# Designing a helical minibinder against ribosomal protein uL16c

The target was the large ribosomal subunit protein uL16c of Oltmannsiellopsis viridis, with this sequence: MLSPKRTKYRRYHRGRMKGKAMRGNKLTYGDFALQSLEPGWLTSRQIEAGRRVLTRYVRRTGKLWIRIFPDKPITMRPADTRMGKGKGAPEFWVAVVKPGTMIYEITGVTEPIARSAMRITAYKMPVKTQFVAR

The starting binder had 92 residues: SAEELVERLARIFDRAQEAEERGEDPAEVMRRARREAGRVLERLRRRLSRYPEFRRLYERWRGYGERESPSLDLLALFASRFQNVVEEIARQ

The predicted pose of the binder on its target:
């Protein structure tokens, strides 16, 4: 065991994802949820892909809540102020999740349908997840 | 009604995503979608500006609208969040 622990941090400060979620870790709005089991960043593209899956299952009979929002802009390169240019535009946006964070909640469907829908949605996520029922 | 306006907002971004998938020019799709969404959101603002949760979300939307590069995916998530806020207000 002589290899140093590989740093997994990037300049996006992933160390701030330590610990379990203290907020948004309980089923609040719907009957079923998809819950993160790992810390991570979910891009707006990943979150929207999951929204589209779940909407197909619930759009006539139920409701969907997205418990997270991608508020964190990620830029790959700081603006160079010597050239008179402003702040660089974000290349993508992410939501930061911790173990226990609820990602989606749904209602208005049966448990087998909800479980199937959440399984497909989980494949879109970059972190391990679990299905939660009320 | 506010509920009809938020449904229209969601349809704007669903149609925009579909248009982009069909191969329409992404810049034109985005410009059109943002213009249409802006009109709907201004009507929502006139109805709902007294509610702090709506104002906070509207100001976040405006902040992104002043930036160079929100994606259609990010804007569609805003539409979903507006829908939830409007529904919450209507239950009061």
């Amino acid at each position: 065991m002589l290899s140093p622990k590989r740093t997994k941090y990037r300049r996006y400060h992933r160390g701030r994802m330590k610990g379990k979620a203290m907020r948004g870790n309980k089923l609040t709005y719907g009957d079923f949820a998809l819950q993160s089991l790992e810390p991570g960043w979910l891009t707006s593209r990943q979150i929207e892909a999951g929204r589209r899956v779940l909407t197909r299952y619930v759009r006539r009979t139920g409701k969907l809540w997205i418990r997270i929002f991608p508020d964190k802009p990620i830029t790959m390169r700081p603006a160079d102020t010597r050239m008179g240019k402003g702040k660089g535009a974000p290349e993508f946006w992410v939501a930061v999740v911790k173990p226990g964070t609820m990602i989606y909640e749904i209602t208005g469907v049966t448990e087998p349908i909800a479980r199937s829908a959440m399984r497909i949605t989980a494949y879109k996520m970059p972190v391990k997840t679990q299905f939660v029922a009320r | 009604s506010a509920e009809e306006l938020v449904e229209r907002l969601a349809r704007i971004f669903d149609r925009a995503q579909e248009a982009e998938e069909r191969g329409e020019d992404p810049a034109e799709v985005m410009r059109r979608a943002r213009r249409e969404a802006g009109r709907v959101l201004e009507r929502l603002r006139r109805r709902l500006s007294r509610y702090p949760e709506f104002r906070r979300l509207y100001e976040r939307w405006r902040g992104y609208g002043e930036r160079e590069s929100p994606s259609l995916d990010l804007l569609a998530l805003f539409a979903s969040r507006f829908q939830n806020v409007v529904e919450e207000i209507a239950r009061q």

The site on the target comprised a helical stretch bearing Ser44, Arg45, Ile47, Glu48, Arg51 and Arg52, strand residues Lys63 to Ile66 and Trp93, and loop residues Tyr29, Arg67 to Asp71 and Glu91. All structures and binding outcomes here were estimated by computation, and none was measured. Each design was made from, and compared with, the best one so far, called the incumbent. Substitutions always refer to the binder.

1. With Gly65 to Ser and Asn84 to Met, predicted binding improved greatly. Asn84, in helix 4, had only grazed the target, whereas methionine lay against target Tyr29 and Trp65, aromatic rings that suit a flexible nonpolar chain. Position 65, in helix 3, made no lasting contact either way, though binder Arg67 gained a salt bridge to target Glu91. The credit could not be divided, and both substitutions were kept.

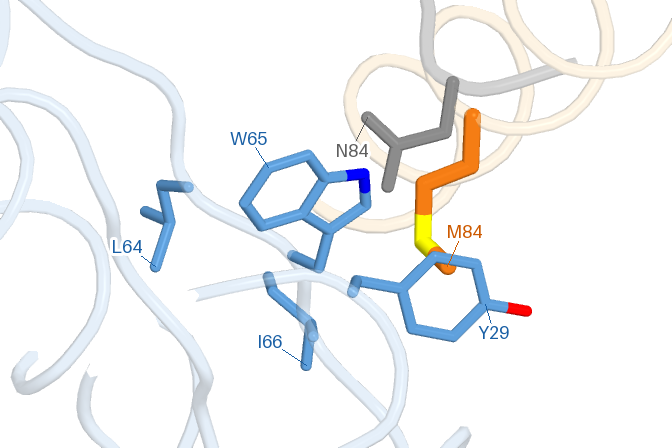
Asn84 to Met beside target Tyr29, Leu64, Trp65 and Ile66, with the old side chain gray, the new one orange and target residues blue. Here and below, any dashes link polar atoms that lie close in one sampled model; the discussion ignores those that don't recur across predictions.

2. When Gln17 to Arg was applied, the modelled association strengthened. In helix 1, a hydrogen bond to target Glu48 became a salt bridge, which probably outweighed the new positive charge beside target Arg52. Arg17 joined the incumbent.

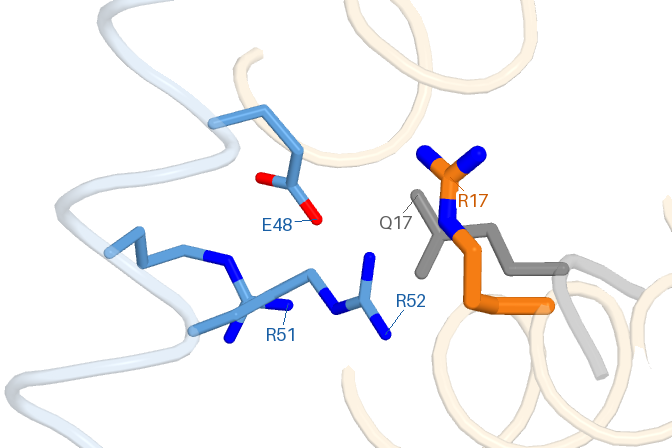
Gln17 to Arg with target Glu48, Arg51 and Arg52.

3. In the design with Ser80 to Asp and Glu88 to Lys, the predicted hold was weaker. Both lay in helix 4. Aspartate rested on target Ile66 as serine had, perhaps an uncomfortable place for a charge, and lysine gave up a faint contact with target Tyr29. Neither was retained.

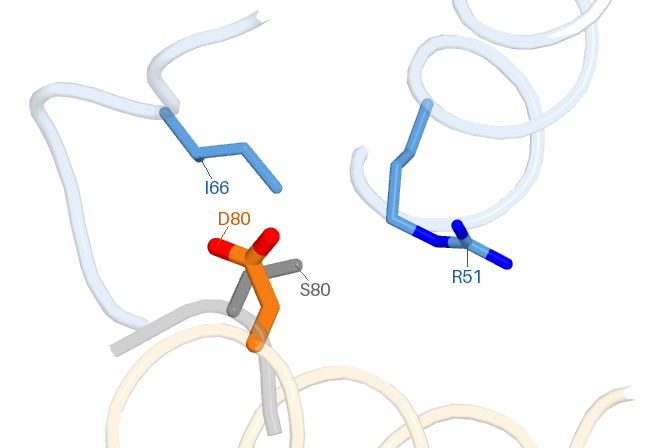
Ser80 to Asp with target Arg51 and Ile66.

4. Leu74 to Gln yielded a binder expected to grip far less firmly than the incumbent. This helix 4 leucine had nestled among target Ser44, Phe69, Pro70 and Trp93, but glutamine only brushed Ser44 and Trp93. Nonpolar packing was apparently lost without polar bonds to repay it, and leucine stayed.

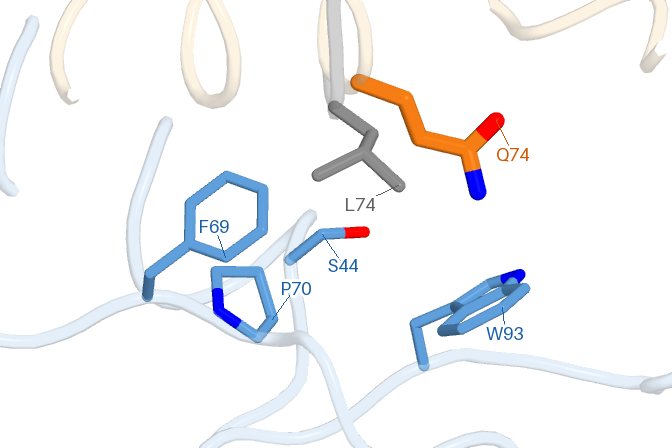
Leu74 to Gln with target Ser44, Phe69, Pro70 and Trp93.

5. Gln83 to Pro with Glu87 to Asp was predicted to be highly detrimental. The shorter acid kept the salt bridge to target Lys63 but lost a hydrogen bond to target Trp65. Proline may have distorted helix 4, since nearby binder Arg81 lost its hydrogen bonds to the backbone of target Ile66 and Ile68. The pair was discarded.

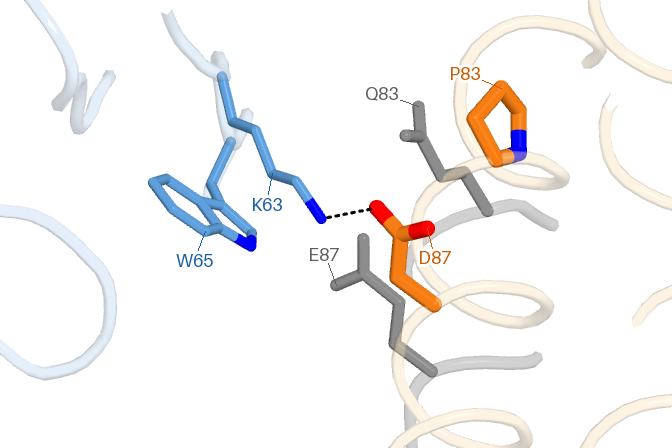
Glu87 to Asp and Gln83 to Pro with target Lys63 and Trp65.

6. With Ala76 to Asn and Glu87 to Tyr, computed binding suffered. Asparagine, in helix 4, added a hydrogen bond to target Glu48 and touched target Arg51. Tyrosine, however, forfeited the links to target Lys63 and Trp65, which may have cost more. The incumbent stood.

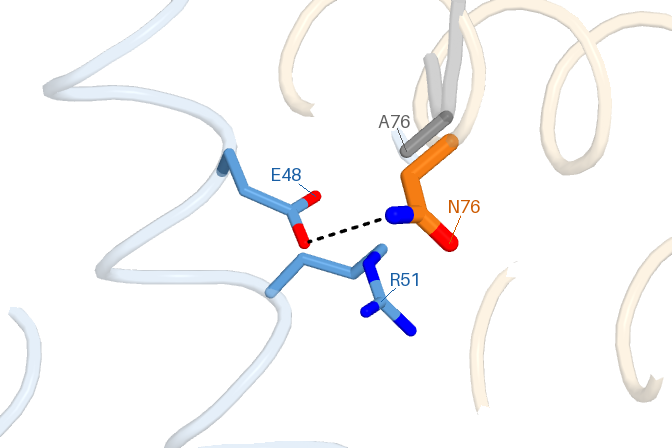
Ala76 to Asn with target Glu48 and Arg51.

7. When Arg43 to Glu, Pro70 to Ala, Leu74 to Gln and Met84 to Gln were applied together, predicted binding strengthened. Unlike in design 4, Gln74 hydrogen-bonded to target Ser44 and the backbone of target Pro70, while leaning on target Trp93. Gln84 left target Tyr29 but stayed against Trp65 and bonded to the Ile66 backbone. Binder positions 43 (helix 2) and 70 (a loop) made no lasting contact, yet binder Ser69 gained a hydrogen bond to target Glu91. Removing the proline may have let the loop resettle, although no design tested this alone. All four were carried forward.

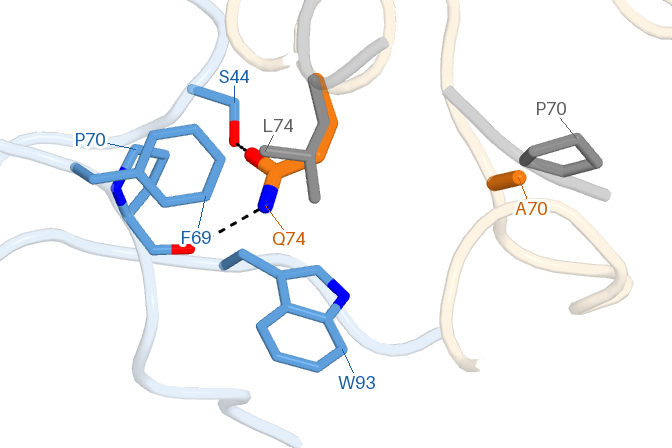
Leu74 to Gln and Pro70 to Ala with target Ser44, Phe69, Pro70 and Trp93.

8. In the Leu77 to Gly design, the predicted hold was far weaker, and no reliable bound arrangement emerged. Leucine had filled the space among target Ser44, Ile47, Glu48 and Pro70. Glycine presumably left a cavity and loosened helix 4, so leucine remained.

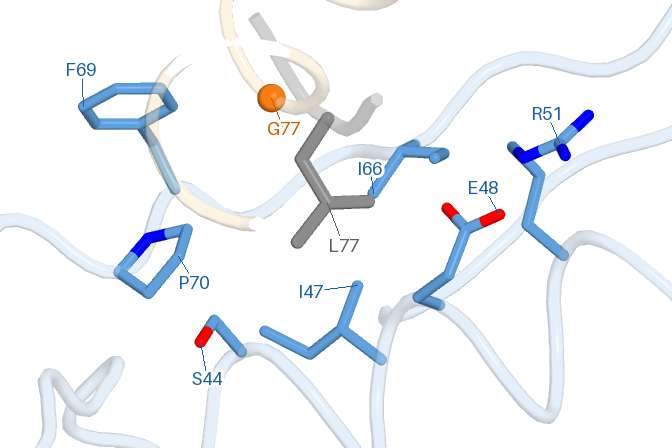
Leu77 to Gly with target Ser44, Ile47, Glu48, Arg51, Ile66, Phe69 and Pro70.

9. Arg60 to Tyr with Phe78 to Met yielded a binder expected to grip less firmly. These positions, in helices 3 and 4, both still touched target Phe69, and tyrosine also reached target Trp93. The contacts did not explain the decline, and the pair was dropped.

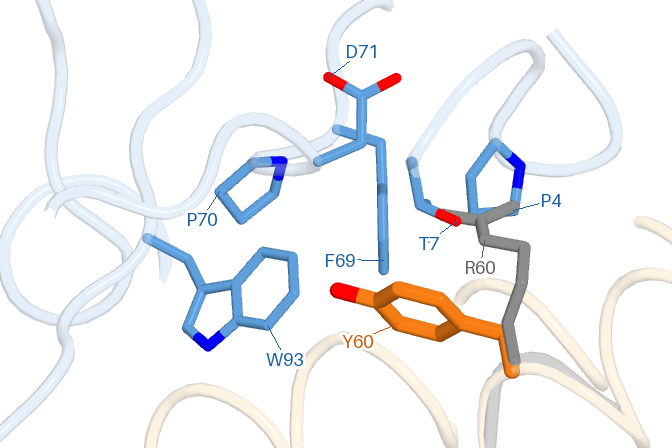
Arg60 to Tyr, the old binder laid onto the new pose, with target Pro4, Thr7, Phe69, Pro70, Asp71 and Trp93.

10. Arg17 to Thr with Phe78 to His was predicted to be severely detrimental, and the complex could not be modelled with confidence. Threonine could not replace the salt bridge to target Glu48, and histidine offered a more polar ring to target Phe69. Either might have been responsible, and neither was kept.

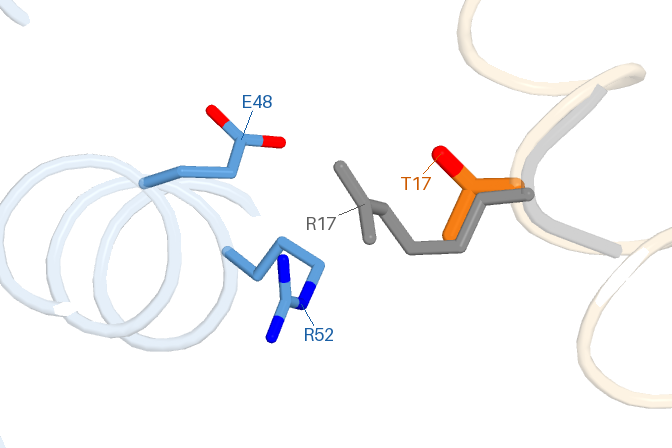
Arg17 to Thr, the variant laid onto the earlier design's pose, with target Glu48 and Arg52.

11. With Arg81 to His, Gln84 to Glu, Glu87 to Lys and Glu88 to Gln, modelled binding suffered greatly. His81 still met target Phe69, but positions 81 and 84 both lost their hydrogen bonds to the target backbone. Charge reversal at 87 removed the salt bridge to target Lys63, and Gln88 made no lasting contact. This stretch of helix 4 seemed to have lost its polar anchors, and the design was rejected.

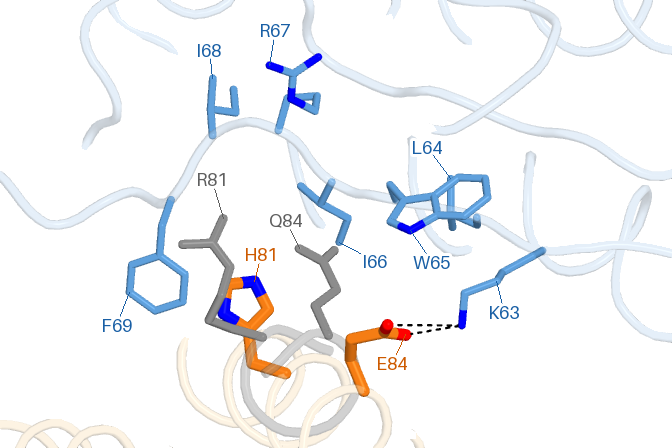
Arg81 to His and Gln84 to Glu with target Lys63 through Phe69.

12. When Arg60 to Trp and Gln74 to Met were applied, predicted binding persisted about unchanged. Methionine gave up glutamine's hydrogen bonds but fitted against target Ser44, Phe69, Pro70 and Trp93, while tryptophan lay on target Phe69 and Asp71. Nonpolar packing may have made up for the lost bonds. The incumbent was retained.

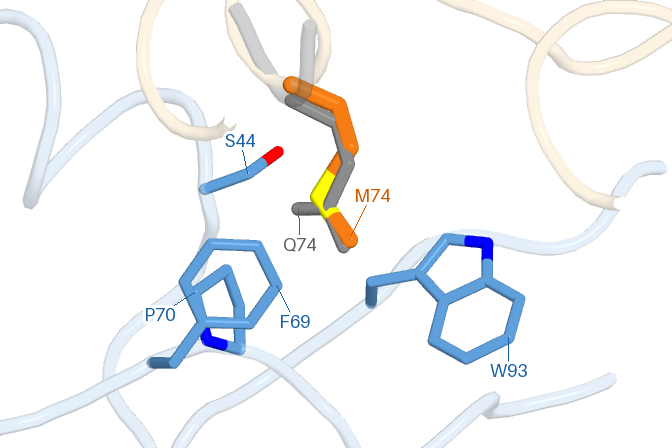
Gln74 to Met with target Ser44, Phe69, Pro70 and Trp93.

13. In the design with Gln74 to Lys, Leu77 to Ile, Phe78 to Leu and Ser80 to Lys, the computed hold was much weaker. Ile77 and Leu78 preserved their predecessors' contacts, and Lys80 reached target Arg51, Ile66 and the Leu64 backbone. However, Lys74 lost the bond to target Ser44, and binder Arg81 lost its backbone bonds. These losses plausibly dominated, and all four substitutions were set aside.

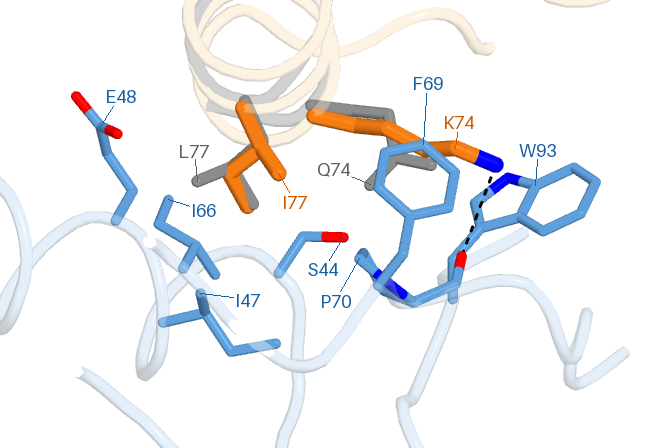
Leu77 to Ile and Gln74 to Lys with target Ser44, Ile47, Glu48, Ile66, Phe69, Pro70 and Trp93.

14. Ser69 to Leu yielded a binder expected to grip far less firmly. Leucine had no hydroxyl to offer target Glu91, and binder Arg67 lost its salt bridge to the same residue. The two loop contacts appeared to depend on each other, and serine stayed.

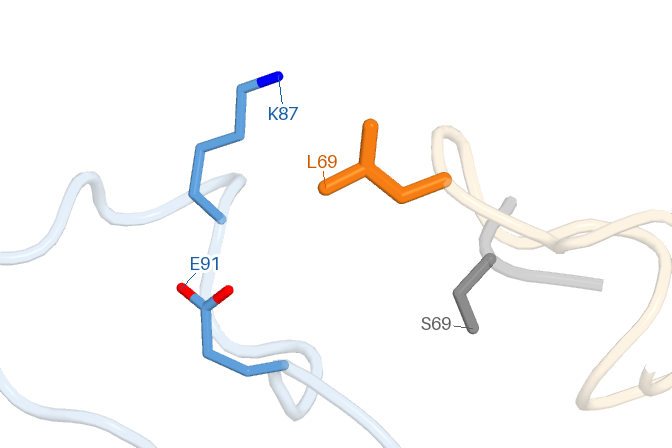
Ser69 to Leu with target Lys87 and Glu91.

15. Asp73 to Trp was predicted to be strongly detrimental, leaving no dependable model of the complex. This helix 4 aspartate had sat against target Ser44, Arg45 and Glu48 and formed a salt bridge with target Arg52. A bulky neutral ring probably suited neither the space nor the charge, and it was rejected.

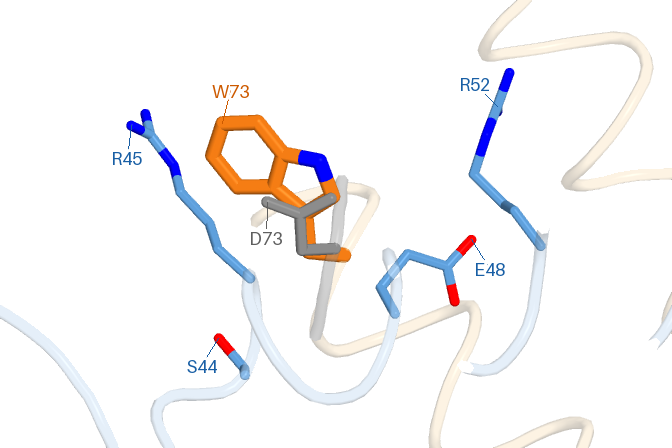
Asp73 to Trp with target Ser44, Arg45, Glu48 and Arg52.

16. With Arg81 to Phe, predicted binding suffered. The ring spread across target Ile66, Ile68, Phe69 and Pro70 but could not hydrogen-bond to their backbone, and binder Asp14, in helix 1, lost its salt bridge to target Arg51. Broader packing seemed a poor exchange, so arginine remained.

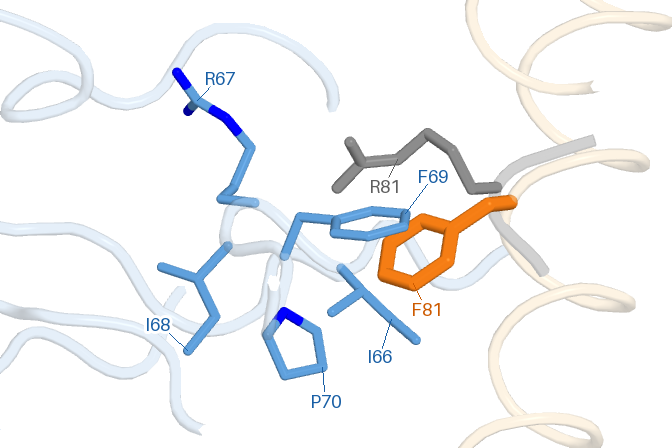
Arg81 to Phe with target Ile66 through Pro70.

17. When Ala76 to Lys was applied, the modelled association weakened. Alanine had scarcely reached target Glu48. Lysine lay against it without forming a salt bridge and brought positive charge near target Arg51, which lost its pairing with binder Asp14. Crowding and repulsion were likely causes, and alanine was kept.

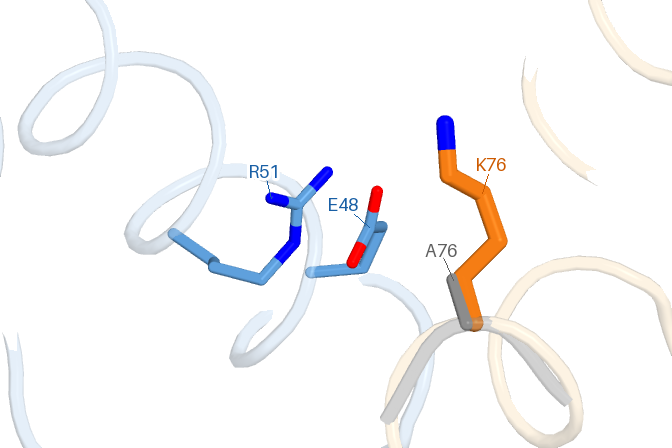
Ala76 to Lys with target Glu48 and Arg51.

18. In the design with Asp14 to Trp and Ala76 to Arg, the predicted hold was weaker. Tryptophan abandoned the salt bridge to target Arg51, while arginine pressed against target Glu48 and Arg51, again setting like charges together. Binder Asp73 also lost its pairing with target Arg52. The incumbent stood.

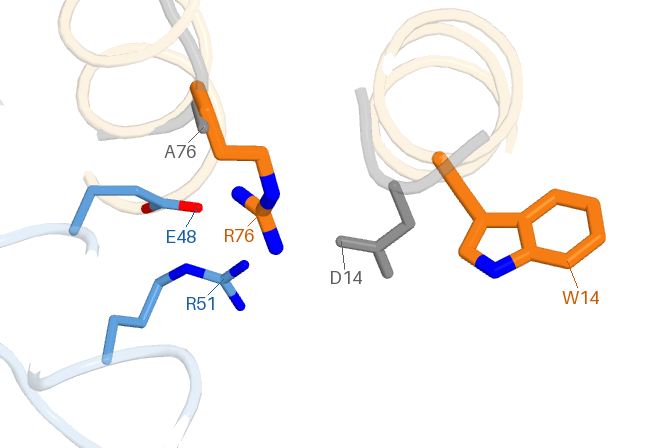
Ala76 to Arg and Asp14 to Trp with target Glu48 and Arg51.

Design 7 was the best overall and was predicted to bind far better than the start, with a confidently modelled interface. It carried Arg17, Glu43, Ser65, Ala70, Gln74 and Gln84: SAEELVERLARIFDRAREAEERGEDPAEVMRRARREAGRVLEELRRRLSRYPEFRRLYERWRGYSERESASLDQLALFASRFQQVVEEIARQ

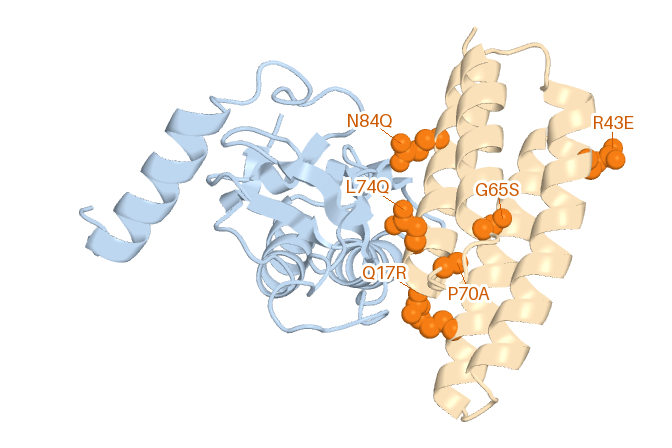
The final complex, with the target pale blue, the binder pale orange and side chains that differ from the start as orange spheres.

The predictions favored an interface built on binder helix 4. Its nonpolar center was Leu77, against target Ile47 and Pro70, with Phe78 on target Phe69. Position 74 needed to fit its pocket, through either packing or, in a suitable background, glutamine's hydrogen bonds. Arg81 and Gln84 supplied hydrogen bonds to the target backbone around Ile66 and Ile68.

Around this center, the predictions favored complementary charges: binder Asp14, Asp73 and Glu87 facing target Arg51, Arg52 and Lys63, binder Arg17 facing target Glu48, and binder Arg67, helped by the Ser69 hydroxyl, facing target Glu91. They disfavored glycine at 77 and nonpolar replacements at 69, 73 and 81. Larger residues at 76, notably positive ones beside target Arg51, also fared poorly, as did the design with proline inside helix 4.